Biochemist: The target is an HTH merR-type domain-containing protein from Enterococcus, possibly just one domain of it, and the binder is a 91-residue minibinder.

Target: MNISQVAENFDLTPATLRYYEKIGLIPDIQRKNGVRNYNAQDLDWIEFIKCMRSAGLSIESLIDYTRLYHEGPQTADERMKILIKERELLFERYQELKDTLERLDEKIDKYRRGEFSK

Starting binder: SKARRRQLLRDAIEFAKFAVEDGRDELRDAKGNPDAIKEVKENVREEAEQPYKALKEVEEDDDDDDDDDDDEEELKADLREQIEAMEALLQ

Co-folded model of the target and the binder:
Amino acid sequence: MNISQVAENFDLTPATLRYYEKIGLIPDIQRKNGVRNYNAQDLDWIEFIKCMRSAGLSIESLIDYTRLYHEGPQTADERMKILIKERELLFERYQELKDTLERLDEKIDKYRRGEFSK
Amino acid sequence: SKARRRQLLRDAIEFAKFAVEDGRDELRDAKGNPDAIKEVKENVREEAEQPYKALKEVEEDDDDDDDDDDDEEELKADLREQIEAMEALLQ
């Protein structure tokens, strides 16, 4: 699959895919006849990165994760620590949203009871 | 937080700088091909959404304290400059 097809499939741009390769978010893509040729493993990896980025994982952490992944299975503990740290940061954002919803619910409750603040 | 806002700005600046250079190269390669030029410009327009979002997000988060520093304002100005460079490719 060429870069234009991959970009369309993942709702990305060719420049974004080249950037991801340059900074180490995705591995160097093999070339066939001088043209990038994405294989099934490349597509699975790109989907993973897109999913993690949309969940808010940092570029720096994902670069570290990608490097460790390609070093081999002996880095599994290090990779897990990165994911746990990012999960903790994501959980903090979740708690902030939860607190906001609770405050909103309290305000709605006051309106349902006819209690208006100044 | 300051660290989060600075990191968002730095990441966006780095991407925008790359996108400008890459867009110039793609327009050079597309010379004489109106369909290719149109496609490159459409991609650049879509790519610019990321820097715009980063700038907007930092500006909306900016009122959680009064400790604006020169580094953050300099990063915002740099990002605006890169966005203008991306928009120039669309001309």

How do they sit together?

Structural biologist: The structures and the effect of every change come from computational prediction, with nothing measured. On the binder's first helix, D11 rests against target I59, E14 and F15 meet target Y19, and F18 lies across target A15, R18, Y19 and K22. Binder D22 and E26 form salt bridges with target R18. From the second helix, N43, E46 and E47 gather around target T13.

Biochemist: What does D11→E do, where the binder's aspartate touches target I59?

Structural biologist: This variant is predicted to bind better and becomes the parent sequence. E11 keeps that contact, adding a hydrogen bond to the I59 backbone and a salt bridge with target R53. The extra methylene probably brings the carboxylate within reach of both.

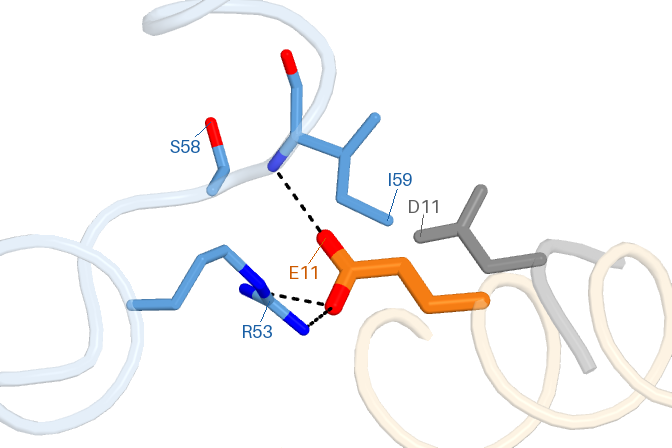
Binder D11→E beside target R53, S58 and I59, with the old side chain gray, the new one orange and target residues blue. Each close-up shows one of several predicted models, with close polar atoms joined by dashes; the description keeps to bonds found in a majority of the models.

Biochemist: And E14→K? In the new parent, this first-helix glutamate only grazes target Y19.

Structural biologist: It is predicted to bind worse. Lysine grazes Y19 too, so the contacts don't explain the loss. A positive charge may be unwelcome near a surface bearing target R18 and K22.

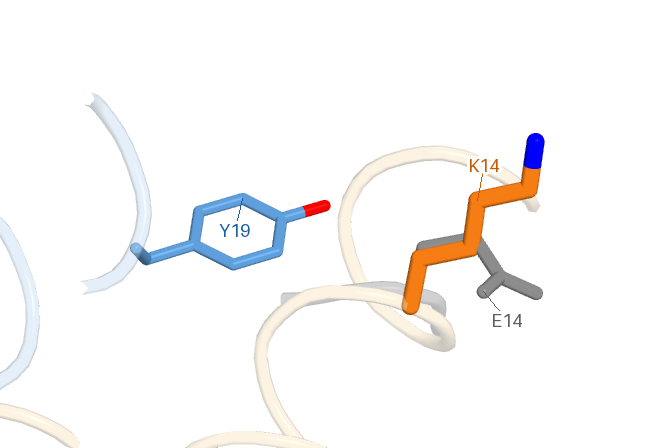
Binder E14→K with target Y19.

Biochemist: What about D22→G/E26→R? Both acids pair with target R18, and D22 also touches target A15.

Structural biologist: Together they are predicted to destabilize the complex greatly. G22 makes no lasting contact, R26 puts a positive charge near target R18, and neighbouring contacts shift. Lost salt bridges, repulsion and a helix-weakening glycine could all contribute.

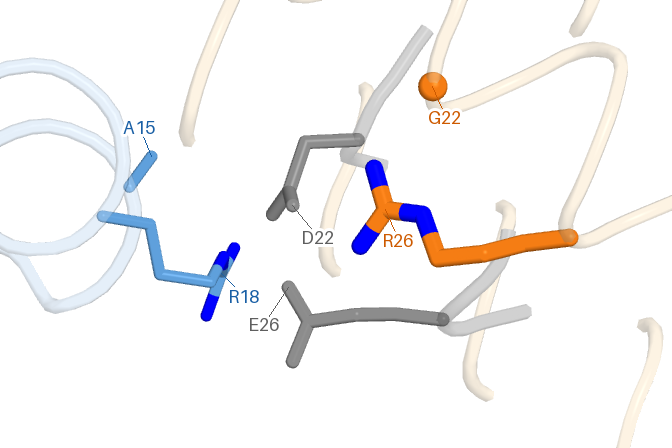
Binder D22→G/E26→R with target A15 and R18.

Biochemist: Binder F18 covers target A15, R18, Y19 and K22. How does F18→W fare?

Structural biologist: It is predicted to bind far worse. Tryptophan keeps only Y19 and K22. Binder Q50 gains a hydrogen bond to target T16, but binder D22 leaves target A15 and binder N43 leaves target T13. The larger ring seems to unsettle both helices.

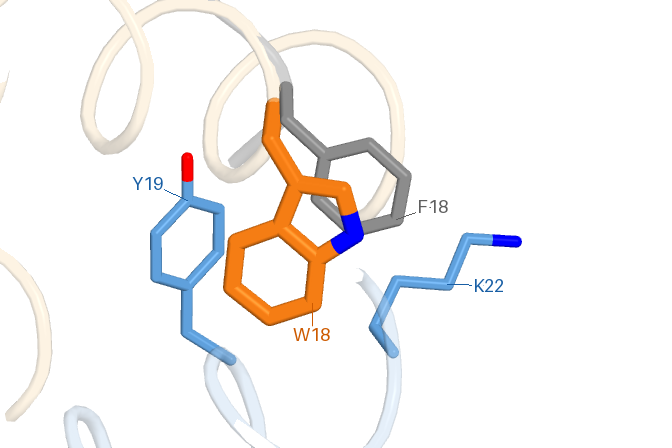
Binder F18→W with target Y19 and K22, the old binder overlaid on the new pose.

Biochemist: On the second helix, what of N43→Y/E47→D? Both original residues touch target T13, and E47 hydrogen-bonds to it.

Structural biologist: The variant is predicted to bind much worse, in a different pose. Y43 lies against target I3, P14 and R18, while D47 bonds to the backbone of target A15 and pairs with R18. These new partners apparently don't replace the original fit around T13, though neither change can be singled out.

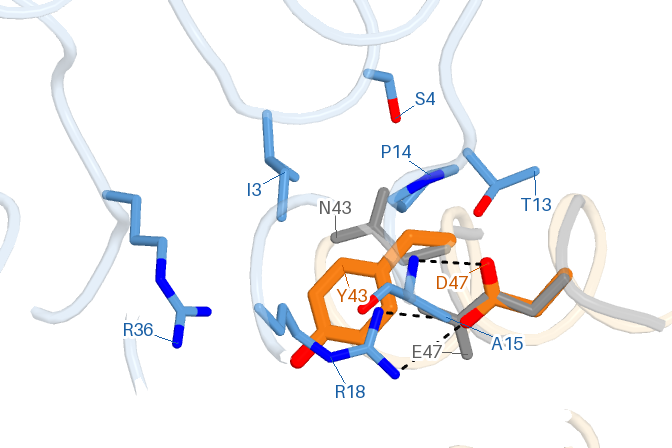
Binder N43→Y/E47→D with target I3, S4, T13, P14, A15, R18 and R36, the old binder overlaid on the new pose.

Biochemist: Consider E11→W/F15→T. Binder E11 holds target R53 and I59, and F15 rests on target T16 and Y19.

Structural biologist: The pair is predicted to destabilize the complex severely, leaving no reliable placement for the binder. Tryptophan cannot make the salt bridge and threonine offers less surface than a ring, so either or both may be responsible.

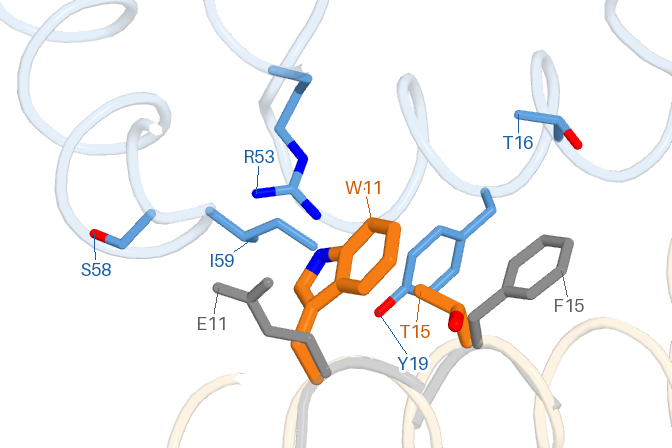
Binder E11→W/F15→T with target T16, Y19, R53, S58 and I59, the variant overlaid on the parent's pose.

Biochemist: Early in the first helix, R4 lies against target R93, two positive charges together. What does R4→H do?

Structural biologist: It is predicted to bind about as well, so the parent stays. Histidine still touches R93 without the charge clash, which suggests that repulsion costs little.

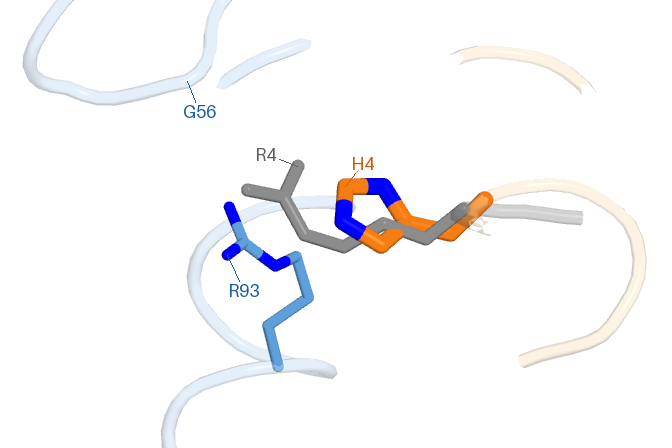
Binder R4→H with target G56 and R93.

Biochemist: And F18→L/N43→E, replacing the ring over target A15, R18, Y19 and K22 and the amide against target T13?

Structural biologist: That is predicted to bind far worse, and no dependable pose emerges. Leucine is hydrophobic but may cover too little of the patch. The new charge at binder position 43 could also matter.

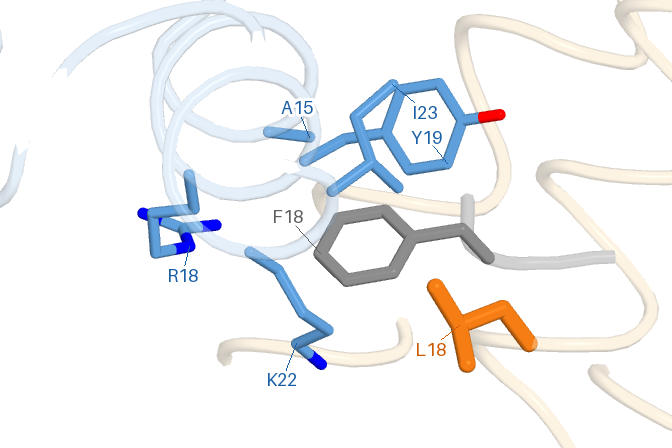
Binder F18→L with target A15, R18, Y19, K22 and I23.

Biochemist: What if that same ring alone changes, with F18→N?

Structural biologist: Again the variant is predicted to bind much worse, with its placement uncertain. A small polar amide probably cannot replace a flat face packed against target Y19 and the long side chains of R18 and K22.

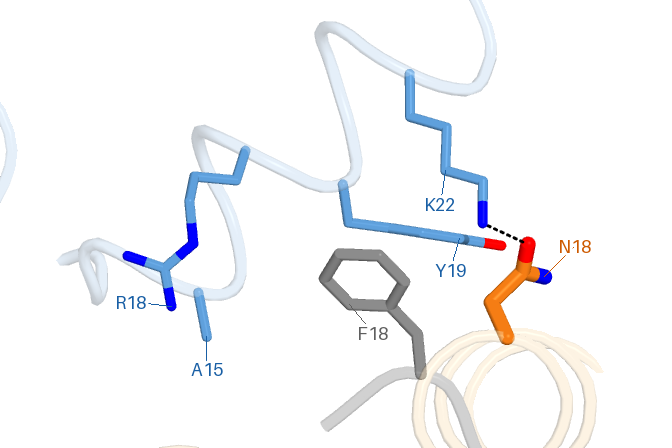
Binder F18→N with target A15, R18, Y19 and K22.

Biochemist: How about F18→P/D22→G? Both original residues touch target A15 and R18, the aspartate through a salt bridge to R18.

Structural biologist: These are predicted to destabilize the complex greatly, and the binder has no trustworthy position. Besides removing the ring and the charge, they put two poor helix formers one turn apart, which may distort the first helix.

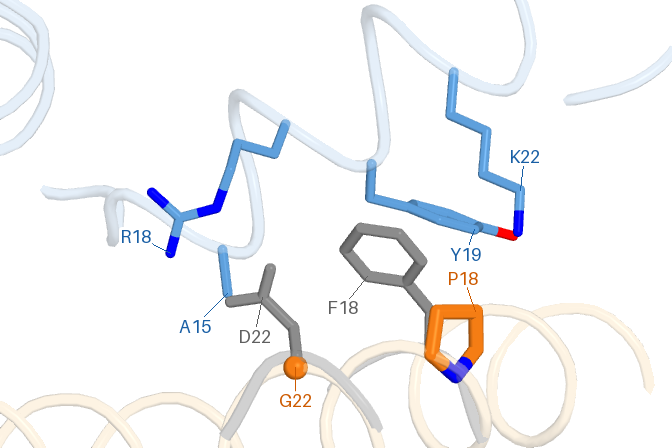
Binder F18→P/D22→G with target A15, R18, Y19 and K22, the variant overlaid on the parent's pose.

Biochemist: What happens with E11→D/E47→L? One glutamate engages target R53 and I59, the other target T13.

Structural biologist: The variant is predicted to bind far worse, and it docks differently. Binder D11 pairs with R53 but misses I59, while L47 moves onto target A15 and Y19. Undoing the earlier gain and losing the T13 hydrogen bond plausibly both hurt.

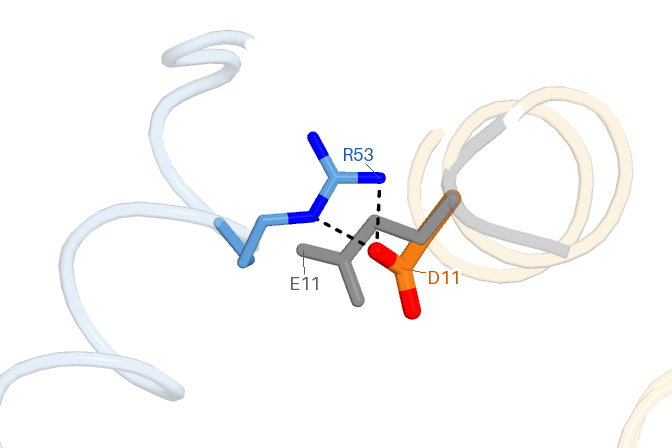
Binder E11→D with target R53, the old binder overlaid on the new pose.

Biochemist: Back at the glutamate that skims target Y19, what about E14→Q?

Structural biologist: Predicted binding is essentially unchanged, and the parent is kept. Glutamine rests on Y19 and hydrogen-bonds to it, without evident benefit. With the lysine result, this suggests the position tolerates losing its charge better than reversing it.

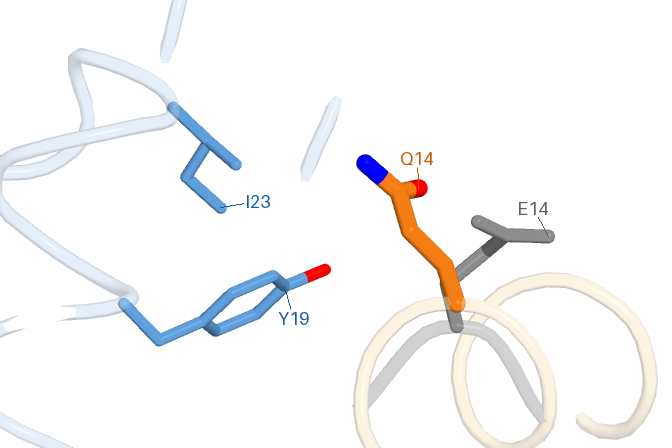
Binder E14→Q with target Y19 and I23.

Biochemist: And F15→A, at the binder ring lying on target T16 and Y19?

Structural biologist: It is predicted to bind much worse. The alanine reaches only Y19. Binder F18 also loses target A15, and binder N43 loses target T13, so the ring probably helps seat its neighbours as well as supplying contact.

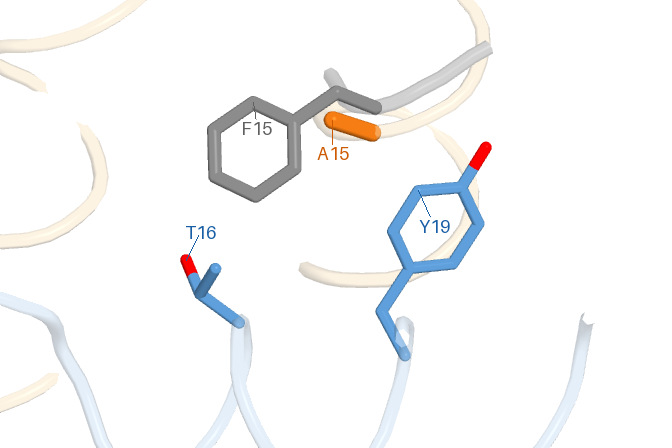
Binder F15→A with target T16 and Y19.

Biochemist: What about R4→Q/Q50→D? R4 touches target R93, and Q50, on the second helix, just brushes target T16.

Structural biologist: They are predicted to destabilize the complex. Neither new residue keeps a consistent contact. Histidine at position 4 stayed against R93 and was tolerated, so that packing may have value, but the aspartate could equally be the cause.

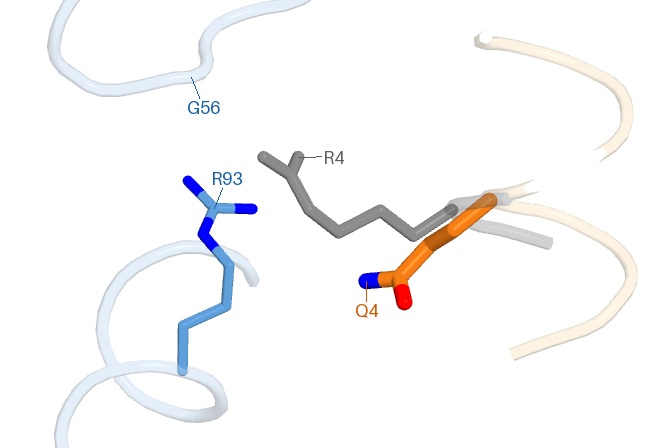
Binder R4→Q with target G56 and R93.

Biochemist: How does E11→S fare, at the glutamate bonded to target R53 and I59?

Structural biologist: It is predicted to bind far worse, with no well-defined pose. Serine is short and uncharged, so it presumably cannot span the two partners. This lone change supports the importance of binder E11.

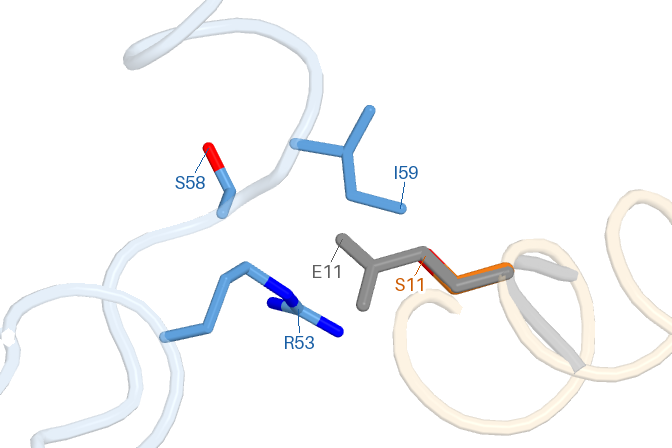
Binder E11→S with target R53, S58 and I59, the variant overlaid on the parent's pose.

Biochemist: And E26→T/E46→K? Binder E26 pairs with target R18, while E46 touches target T13 and sits near the target's own D11, another acid.

Structural biologist: This variant is predicted to stabilize the complex and becomes the parent sequence. K46 forms a salt bridge with target D11, hydrogen-bonds to its backbone and lies along the target loop of D11, L12 and T13. T26 hardly reaches R18. Turning repulsion into attraction likely outweighs the lost salt bridge, though neither change appears alone.

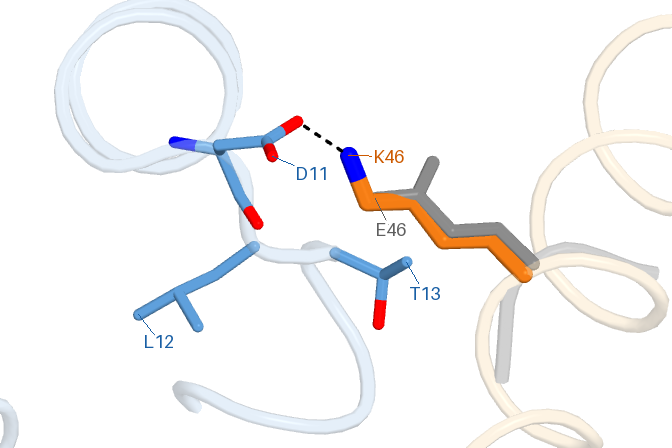
Binder E46→K with target D11, L12 and T13.

Biochemist: On that parent, what does S1→T/E47→P do? The binder's S1 is in a loop with no regular target contact, and E47 hydrogen-bonds to target T13.

Structural biologist: It is predicted to bind much worse. T1 merely brushes target E96, and P47 touches T13 without the hydrogen bond. Binder N43 slips from T13 to target P14, and binder F18 and D22 lose target A15. Proline disturbing the second helix is the likelier cause, though it isn't isolated.

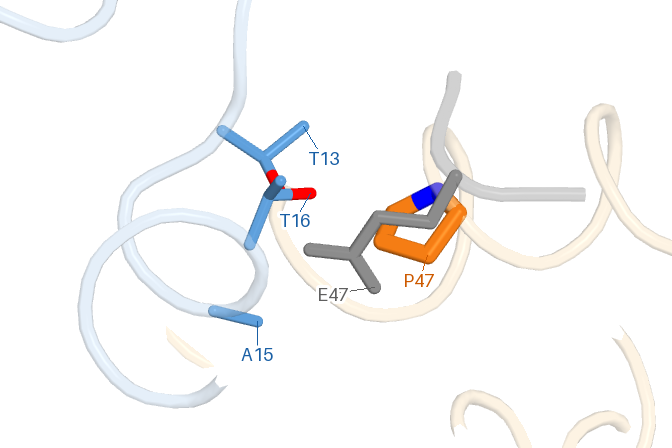
Binder E47→P with target T13, A15 and T16.

Biochemist: Which design comes out best overall?

Structural biologist: The one carrying D11→E/E26→T/E46→K. It is predicted to bind far better than the starting design, and its modelled interface is confident.

Final binder: SKARRRQLLREAIEFAKFAVEDGRDTLRDAKGNPDAIKEVKENVRKEAEQPYKALKEVEEDDDDDDDDDDDEEELKADLREQIEAMEALLQ

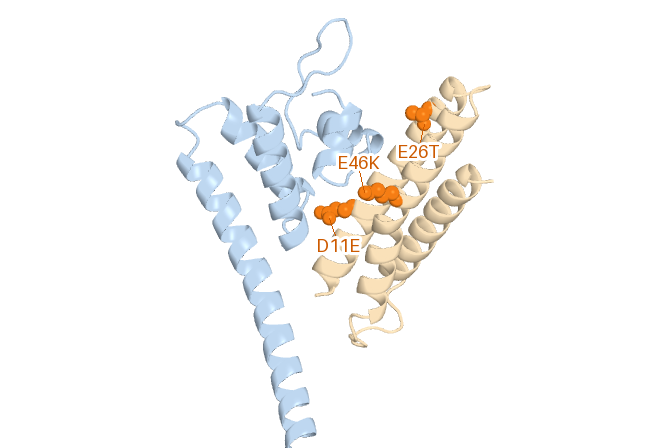
The final complex, with the target pale blue, the binder pale orange and side chains that differ from the start as orange spheres.

Biochemist: So what does this target want from a binder?

Structural biologist: On the first helix, the predictions favor glutamate at 11, long enough to reach both target R53 and the I59 backbone, and phenylalanines at 15 and 18 over the target helix around Y19. On the second, they favor lysine at 46 facing target D11. They also support keeping binder D22 against target R18, and N43 and E47 against target T13, although those only change alongside other residues. There is more latitude at binder position 4 for histidine, 14 for glutamine and 26 for threonine.

They disfavor shortening E11, shrinking either ring, enlarging F18 to tryptophan and placing lysine at 14. With less certainty, they also argue against a positive charge facing target R18, and against glycine or proline within the contacting helices.